# Side-chain substitutions in a nanobody against a Streptomyces DUF6303 protein

The target is a DUF6303 family protein from Streptomyces, possibly a single domain of it.

Target sequence: MNARTLTAQFSSNGGAWRLYVVVPGAPDWPAFRWESTDSVPAVAERRAVLAALGFEPLAGAEWSWTEDSQDPDDDSTPPVLIAALPVREAVPV

Starting nanobody (the binder), numbered sequentially along the chain: QVQLQESGGGLVQAGGSLRLSCAASGSLGSNYLRGWYRQAPGKEREFVATITSRGRIVYADSVKGRFTISRDNAKNTVYLQMNSLKPEDTAVYYCAVLEVTYSIHEDSKYYWGQGTQVTVSS

The predicted pose of the binder on its target:
Amino acid sequence: MNARTLTAQFSSNGGAWRLYVVVPGAPDWPAFRWESTDSVPAVAERRAVLAALGFEPLAGAEWSWTEDSQDPDDDSTPPVLIAALPVREAVPV
Amino acid sequence: QVQLQESGGGLVQAGGSLRLSCAASGSLGSNYLRGWYRQAPGKEREFVATITSRGRIVYADSVKGRFTISRDNAKNTVYLQMNSLKPEDTAVYYCAVLEVTYSIHEDSKYYWGQGTQVTVSS
Repeated sequence: MNARTLTAQFSSNGGAWRLYVVVPGAPDWPAFRWESTDSVPAVAERRAVLAALGFEPLAGAEWSWTEDSQDPDDDSTPPVLIAALPVREAVPV
Repeated sequence: QVQLQESGGGLVQAGGSLRLSCAASGSLGSNYLRGWYRQAPGKEREFVATITSRGRIVYADSVKGRFTISRDNAKNTVYLQMNSLKPEDTAVYYCAVLEVTYSIHEDSKYYWGQGTQVTVSS
């Protein structure tokens, strides 16, 4: 059986950054929401949060950014940025 | 509900060492990061090092090989051993606890210490 690859997403919601792991079939997803919007959390900090959630990036993976509209059916609404990263469940230390 | 107390900051010459401590009191959740952030004057706060409740350690690239994070669960304390200090390491160092959730609808919790000054002279 192949190791299961999931997607972590990192986006701003309501002026604060959030990182979560999309778990297909689950009623809700592991998540963390930063309190401040002064700066974009650094990649190392996102990696630390992923580890606390029980996940790790696939080897060599990097965050991939996508731009969309706040209302995806209305391109005149403000842009939103979403980053994605392939992850897997971390091996216990 | 969680209170954090830092100690161990001070003035040191470049190339020197300091050891920071952060004792926590109160209840921690089951999944969290404990660690250190720092902020130099006129700059944004930056991530330094964390250890997860499960023991995973992550360092910022700028400190790898020089700083070591560790914990003592009996004392509910984390430590940051800082070696080969450089003037660029001068900052207020903040101890932190960040709790993760299992729901995108729950607010995450942050706890911050009051900070300890580290000054590295050339």

Every structure and every effect on binding described here comes from computational prediction, and none has been measured.

## 1. Positions 32 and 100

The first variant gives the binder arginine in place of Tyr32, in CDR1, and alanine in place of Val100, in CDR3. Tyr32 only grazes the target's Ala52, whereas Val100 nestles against the target's Phe32, Ala52 and Leu53.

The variant is predicted to fall far short of the starting design, which remains the running best. Arg32 finds no lasting contact, Ala100 keeps only Leu53, and the binder's Ile104 and Tyr110 lose hydrogen bonds. Shrinking the valine plausibly leaves a hydrophobic patch underfilled, although the arginine may share the blame.

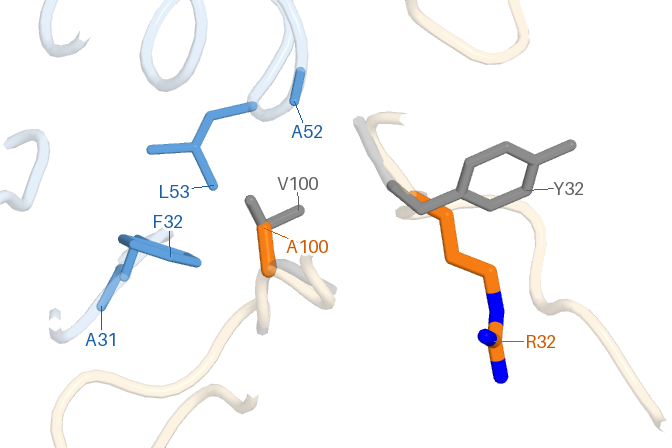
Alanine at binder position 100 and arginine at 32, with old side chains in gray, new ones in orange, and target Ala31, Phe32, Ala52 and Leu53 in blue. Only one of the repeated predictions is pictured each time, with dashes for its possible hydrogen bonds; only those that persist from model to model count as bonds in the text.

## 2. Position 102

Next comes proline in place of the binder's Tyr102, a CDR3 residue that brushes the target's loop at Asp28, Trp29 and Pro30.

The modelled complex is more stable, and this variant becomes the running best. Proline makes the same light contacts, while the binder's Ser103 loses a backbone hydrogen bond to the target's Trp29. The contacts do not explain the gain; perhaps a large ring with little to rest against is a liability here.

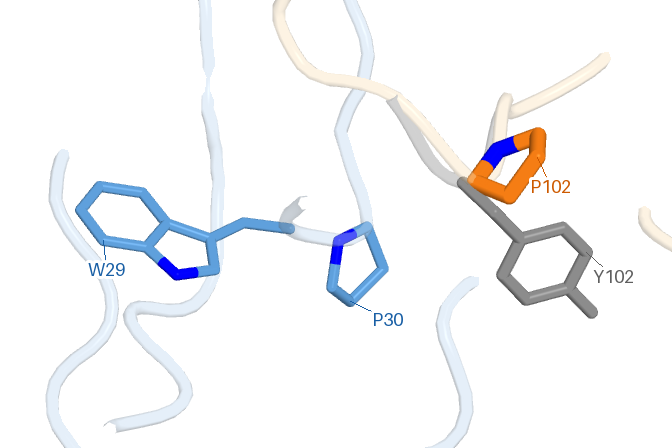
Proline in place of binder Tyr102, beside target Trp29 and Pro30.

## 3. Position 110

This variant has serine in place of Tyr110, a binder CDR3 residue that lies against the target's Phe32, Trp34 and Glu35.

Binding is expected to increase, so the serine is carried forward. Ser110 retains only a faint contact with Phe32, while the binder's Ser103 now rests against the target's Asp28. The loop may settle better without the ring, but the lost packing makes this hard to explain from contacts alone.

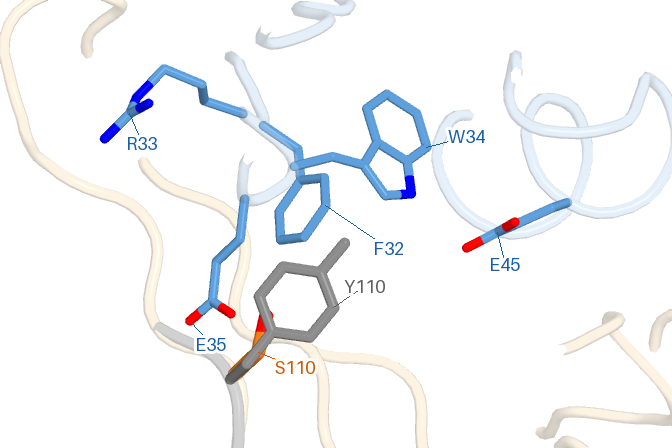
Serine in place of binder Tyr110, with target Phe32, Arg33, Trp34, Glu35 and Glu45.

## 4. Position 56

In CDR2, the binder receives aspartate in place of Arg56, which leans on the target's Ala51 and forms a salt bridge with the target's Glu56.

Predicted affinity is about level, and the arginine stays. Asp56 keeps the Ala51 contact without the salt bridge, and the binder's Arg54 gains hydrogen bonds to the backbone of the target's Ala51 and Ala52. Either the bridge is worth little or these bonds compensate.

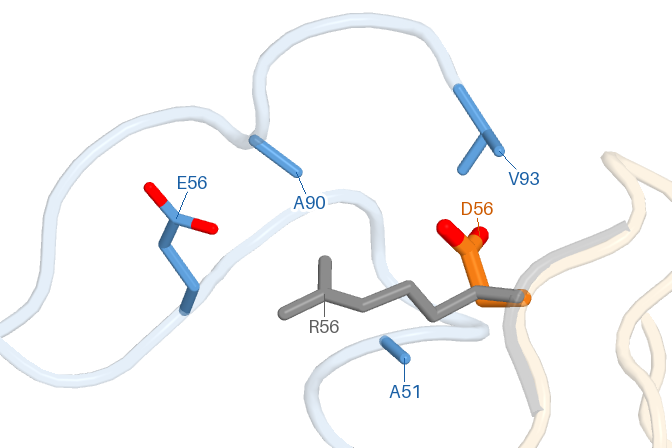
Aspartate in place of binder Arg56, with target Ala51, Glu56, Ala90 and Val93.

## 5. Positions 54 and 59

Two CDR2 substitutions come together: tyrosine in place of Arg54 and histidine in place of Tyr59. The old residues make only glancing contacts, with the target's Gly54 and Ala44 respectively.

The binder is predicted to perform like the running best, and neither substitution is kept. Tyr54 packs against the target's Ala51 and hydrogen-bonds to its backbone, while His59 skims the target's Ala44 and Arg47. Both positions probably lie at the rim, where added contact counts for little.

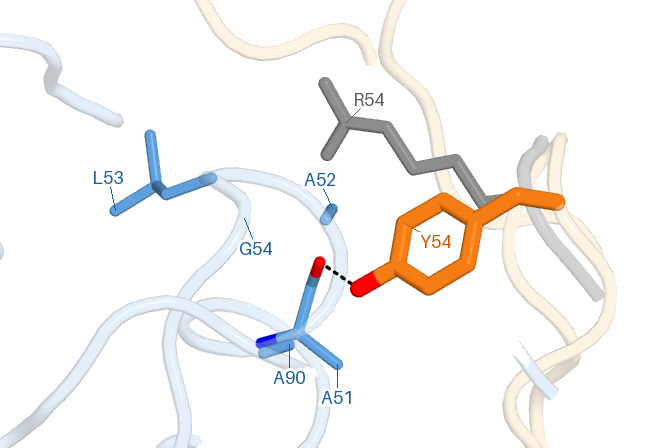
Tyrosine in place of binder Arg54, near target Ala51, Ala52, Leu53 and Gly54.

## 6. Positions 50 and 58

Still in CDR2, we put methionine in place of Thr50 and proline in place of Val58. Thr50 lightly meets the target's Ala48, and Val58 covers Ala44, Arg47 and Ala48 on the same helix.

The predicted complex is far less stable, and the pair is discarded. Met50 makes no consistent contact, and Pro58 retains only Ala48. Methionine may be too long for the space, and proline, lacking a backbone NH, may disturb the binder's strand. Their effects cannot be separated.

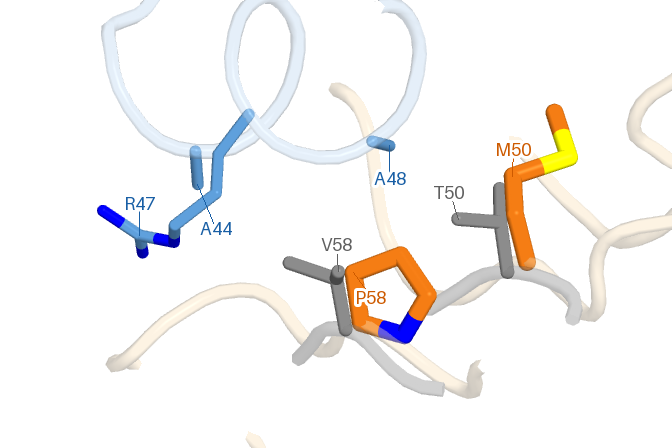
Methionine at binder position 50 and proline at 58, facing target Ala44, Arg47 and Ala48.

## 7. Position 102

We return to CDR3 with serine in place of the binder's Pro102, which sits loosely beside the target's Asp28, Trp29 and Pro30.

Binding is expected to stay level, so proline is retained. Serine makes the same slight contacts, and the backbone hydrogen bond between the binder's Ser103 and the target's Trp29 returns. Since a flexible residue serves about as well, the earlier gain probably owes more to removing tyrosine than to proline's rigidity.

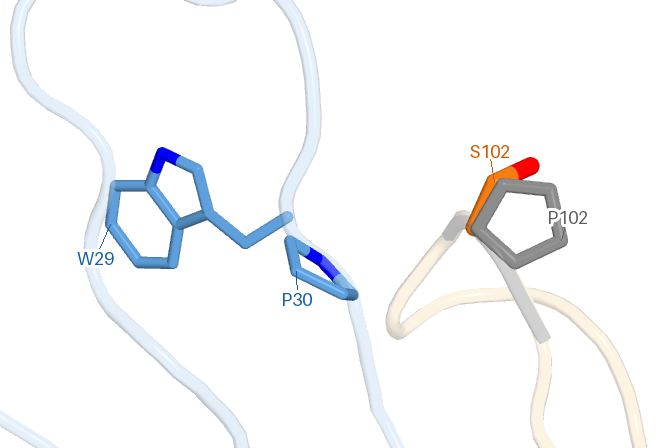
Serine in place of binder Pro102, beside target Trp29 and Pro30.

## 8. Positions 98 and 99

This variant carries isoleucine in place of Leu98 and phenylalanine in place of Glu99, both in CDR3. Leu98 presses against the target's Phe32, which Glu99 only just reaches.

The prediction is a large loss of affinity, and the running best stands. The binder cannot be placed reliably on the target, so there are no new contacts to interpret. Altered branching next to an added ring might distort the base of the loop, but either substitution could be responsible.

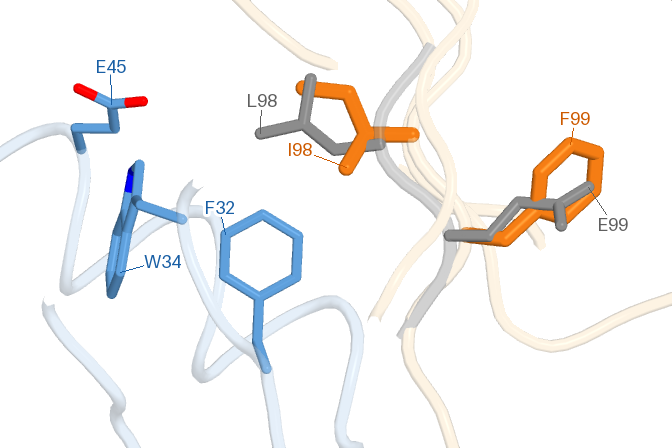
Isoleucine at binder position 98 and phenylalanine at 99, with target Phe32, Trp34 and Glu45.

## 9. Positions 33 and 52

Here the binder has alanine in place of Leu33, in CDR1, and serine in place of Thr52, in CDR2. Both face the target's helix, where Leu33 contacts Ala48, Val49 and Ala52, and Thr52 contacts Ala51 and Ala52.

The variant is predicted to outperform the running best, and both substitutions are carried forward. Ala33 just grazes the target's Ala48 and Ala52, and Ser52 keeps Ala51. Meanwhile the binder's Thr50 settles against the target's Ala48, and its Arg54 against the target's Gly54. An alanine-rich helix offers a flat face, which smaller side chains may let the binder approach more closely. The credit belongs to the pair.

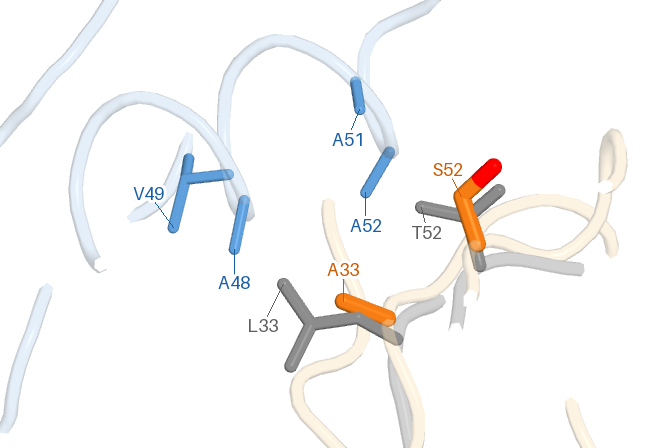
Alanine at binder position 33 and serine at 52, opposite target Ala48, Val49, Ala51 and Ala52.

## 10. Positions 105 and 109

In CDR3, we try asparagine in place of His105 and glutamate in place of Lys109. These have marginal contacts with the target's Asp28 and Phe32 respectively.

The modelled complex is about equally stable, and the pair is not adopted. Both contacts remain marginal, and the binder's Ser108 stops packing against the target's Arg33. The two side chains probably face mostly into solvent.

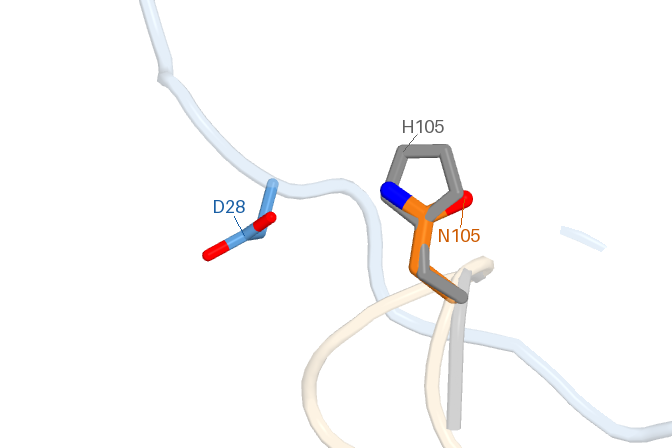
Asparagine in place of binder His105, near target Asp28.

## 11. Positions 50 and 98

Now the binder takes phenylalanine in place of Thr50 and tryptophan in place of Leu98. Thr50 rests on the target's Ala48, and Leu98 on the target's Phe32.

Binding is expected to decrease sharply, and both old residues stay. Trp98 reaches the target's Phe32, Glu45, Ala48 and Val49, but Phe50 hardly meets Ala48, and the binder's Ser108 loses its packing against the target's Arg33. One or both rings may prop the surfaces apart. Touching more residues need not mean fitting better.

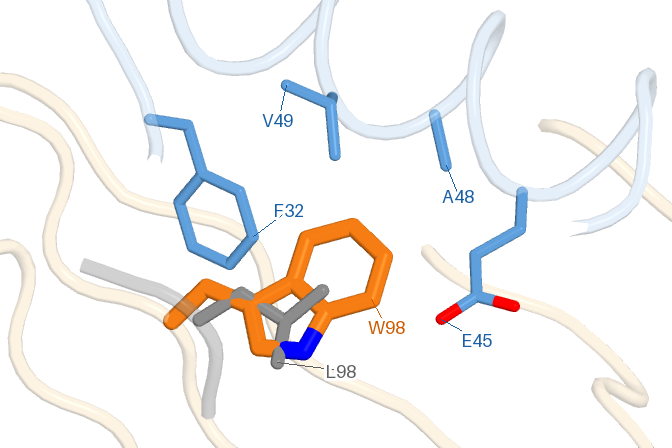
Tryptophan in place of binder Leu98, with target Phe32, Glu45, Ala48 and Val49.

## 12. Position 109

Glutamate in place of the binder's Lys109 is now tested alone. The lysine lies at the fringe of the target's Phe32.

Predicted affinity is essentially unchanged, and lysine is kept. Glutamate makes the same faint contact. Tolerance of a charge reversal suggests that this position has no important electrostatic partner.

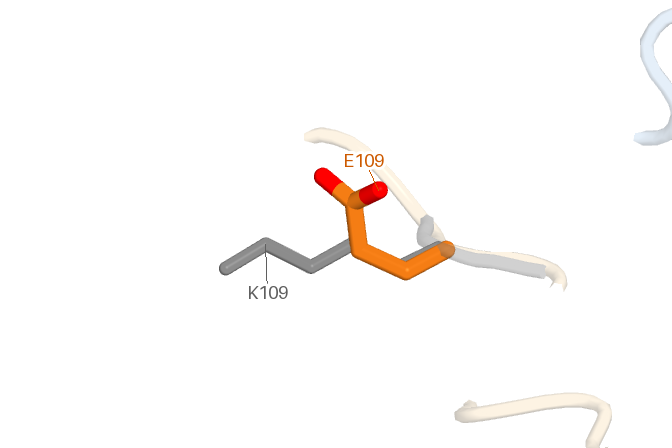
Glutamate in place of binder Lys109, with no target residue close enough to draw.

## 13. Position 105

This variant places arginine in place of the binder's His105, which skims the target's Asp28.

It is predicted to perform like the running best, so histidine stays. Arg105 forms a salt bridge with Asp28 and a hydrogen bond to the backbone of the target's Pro27. On an exposed loop, such bonds may only repay the cost of shedding water and immobilizing a long side chain.

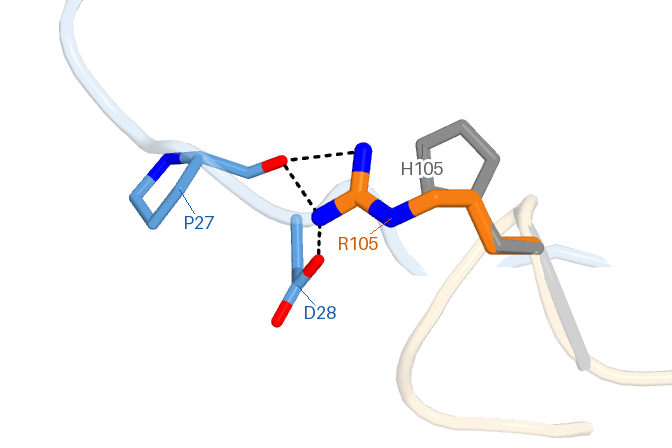
Arginine in place of binder His105, with target Pro27 and Asp28.

## 14. Position 98

Isoleucine in place of the binder's Leu98 is now the only substitution. The leucine sits against the target's Phe32.

The predicted complex is less stable, and leucine is retained. Isoleucine still contacts Phe32 and has the same volume, but it branches nearer the backbone, so shape probably matters here. The loss is milder than in variant 8, hinting that Phe99 added to that one, although the running best has since changed.

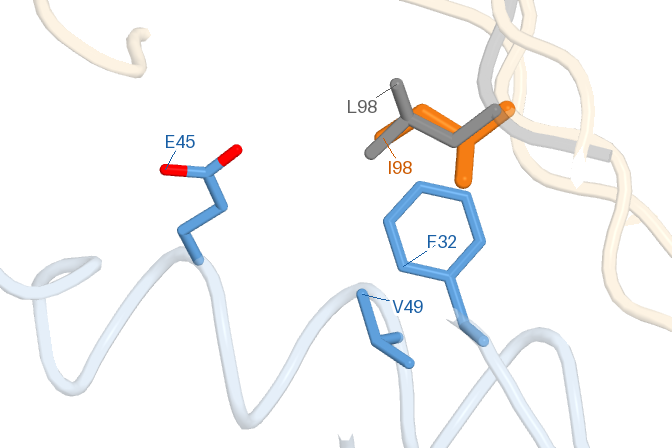
Isoleucine in place of binder Leu98, with target Phe32, Glu45 and Val49.

## 15. Position 103

Next is proline in place of Ser103, a binder CDR3 residue that both hydrogen-bonds to and lies against the target's Asp28.

Binding is expected to drop steeply, and serine stays. The prediction yields no dependable arrangement of the complex. Proline removes both the hydroxyl and the backbone NH and restricts the chain, any of which could unseat this part of the loop.

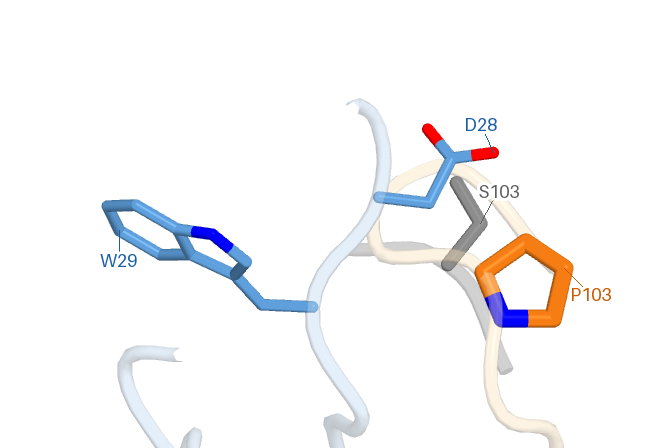
Proline in place of binder Ser103, near target Asp28 and Trp29.

## 16. Position 52

In CDR2, the binder receives tyrosine in place of Ser52, which sits against the target's Ala51.

Predicted affinity suffers a large loss, and the variant is dropped. No trustworthy binding geometry emerges. Threonine and serine both fit here, so the likely cause is a ring too large for the gap beside the helix.

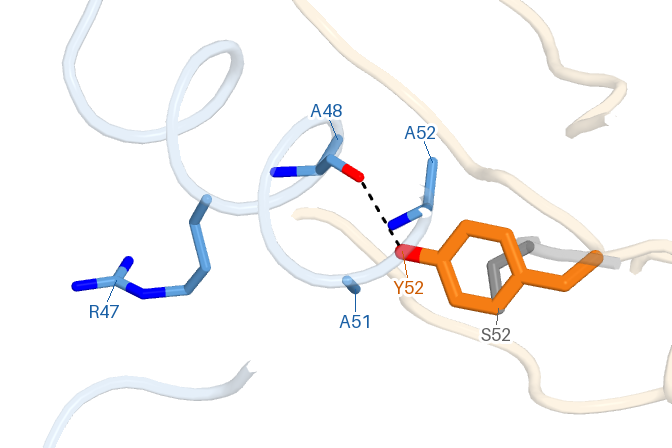
Tyrosine in place of binder Ser52, with target Arg47, Ala48, Ala51 and Ala52.

## 17. Position 29

This variant has serine in place of the binder's Gly29, a CDR1 residue with no persistent target contact.

It is predicted to match the running best, and glycine is kept. Serine also stays clear of the target, and the loop apparently accommodates a small side chain.

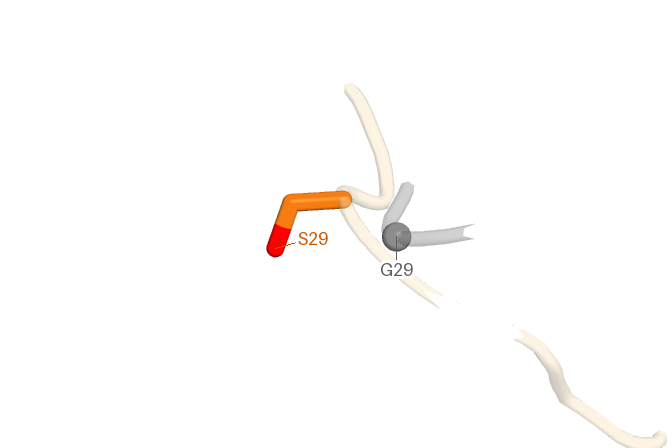
Serine in place of binder Gly29, with no target residue close enough to draw.

## 18. Position 59

Here we put phenylalanine in place of the binder's Tyr59, a CDR2 residue that brushes the target's Ala44 and Arg47.

The modelled complex is about as stable as before, and tyrosine stays. Phe59 keeps just a light touch on Ala44. The hydroxyl seems to contribute little, consistent with the tolerance of histidine in variant 5.

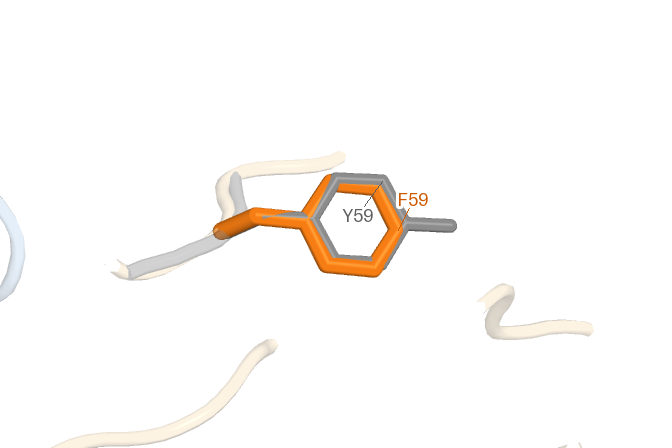
Phenylalanine in place of binder Tyr59, with no target residue close enough to draw.

## The resulting design

The overall best is variant 9, which carries Ala33, Ser52, Pro102 and Ser110. It is predicted to bind far better than the starting design, and its interface is modelled with confidence.

Final sequence: QVQLQESGGGLVQAGGSLRLSCAASGSLGSNYARGWYRQAPGKEREFVATISSRGRIVYADSVKGRFTISRDNAKNTVYLQMNSLKPEDTAVYYCAVLEVTPSIHEDSKSYWGQGTQVTVSS

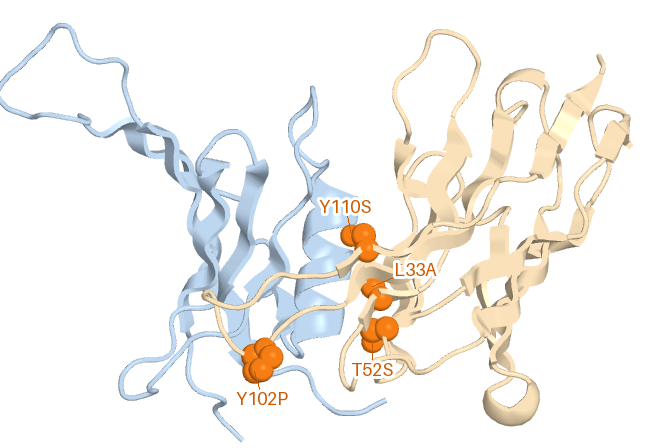
The whole final complex, with the target in pale blue, the binder in pale orange, and side chains that differ from the start as orange spheres.

## What this target wants from a binder

Along the target's helix, from Ala44 to Leu53, the predictions favor compact side chains: alanine and serine together at binder positions 33 and 52, with Thr50 and Val58 retained. The framework adds Phe47 against this helix, Tyr37 hydrogen-bonded to the target's Glu45, and Glu44 hydrogen-bonded to the target's Ser39, though none of these three is varied.

Around the target's Phe32, they favor medium-sized aliphatic residues, specifically leucine at binder position 98 and probably valine at 100. Further along CDR3, they favor Ser103 against the target's Asp28, and small residues over tyrosine at 102 and 110. The binder's Thr101, Ile104, Asp107 and Ser108, also unvaried, hold the target's stretch from Asp28 to Arg33 through hydrogen bonds, packing and a salt bridge from Asp107 to Arg33.

The predictions argue against tyrosine at binder position 52, isoleucine at 98 and proline at 103. Bulk at 50, proline at 58, tryptophan at 98 and phenylalanine at 99 are also suspect, though each appears only in a pair. The substitutions tried at 29, 54, 56, 59, 105 and 109 change little, even when a salt bridge is made or broken. Overall, predicted binding to this target responds more to close fit than to added contacts or charge.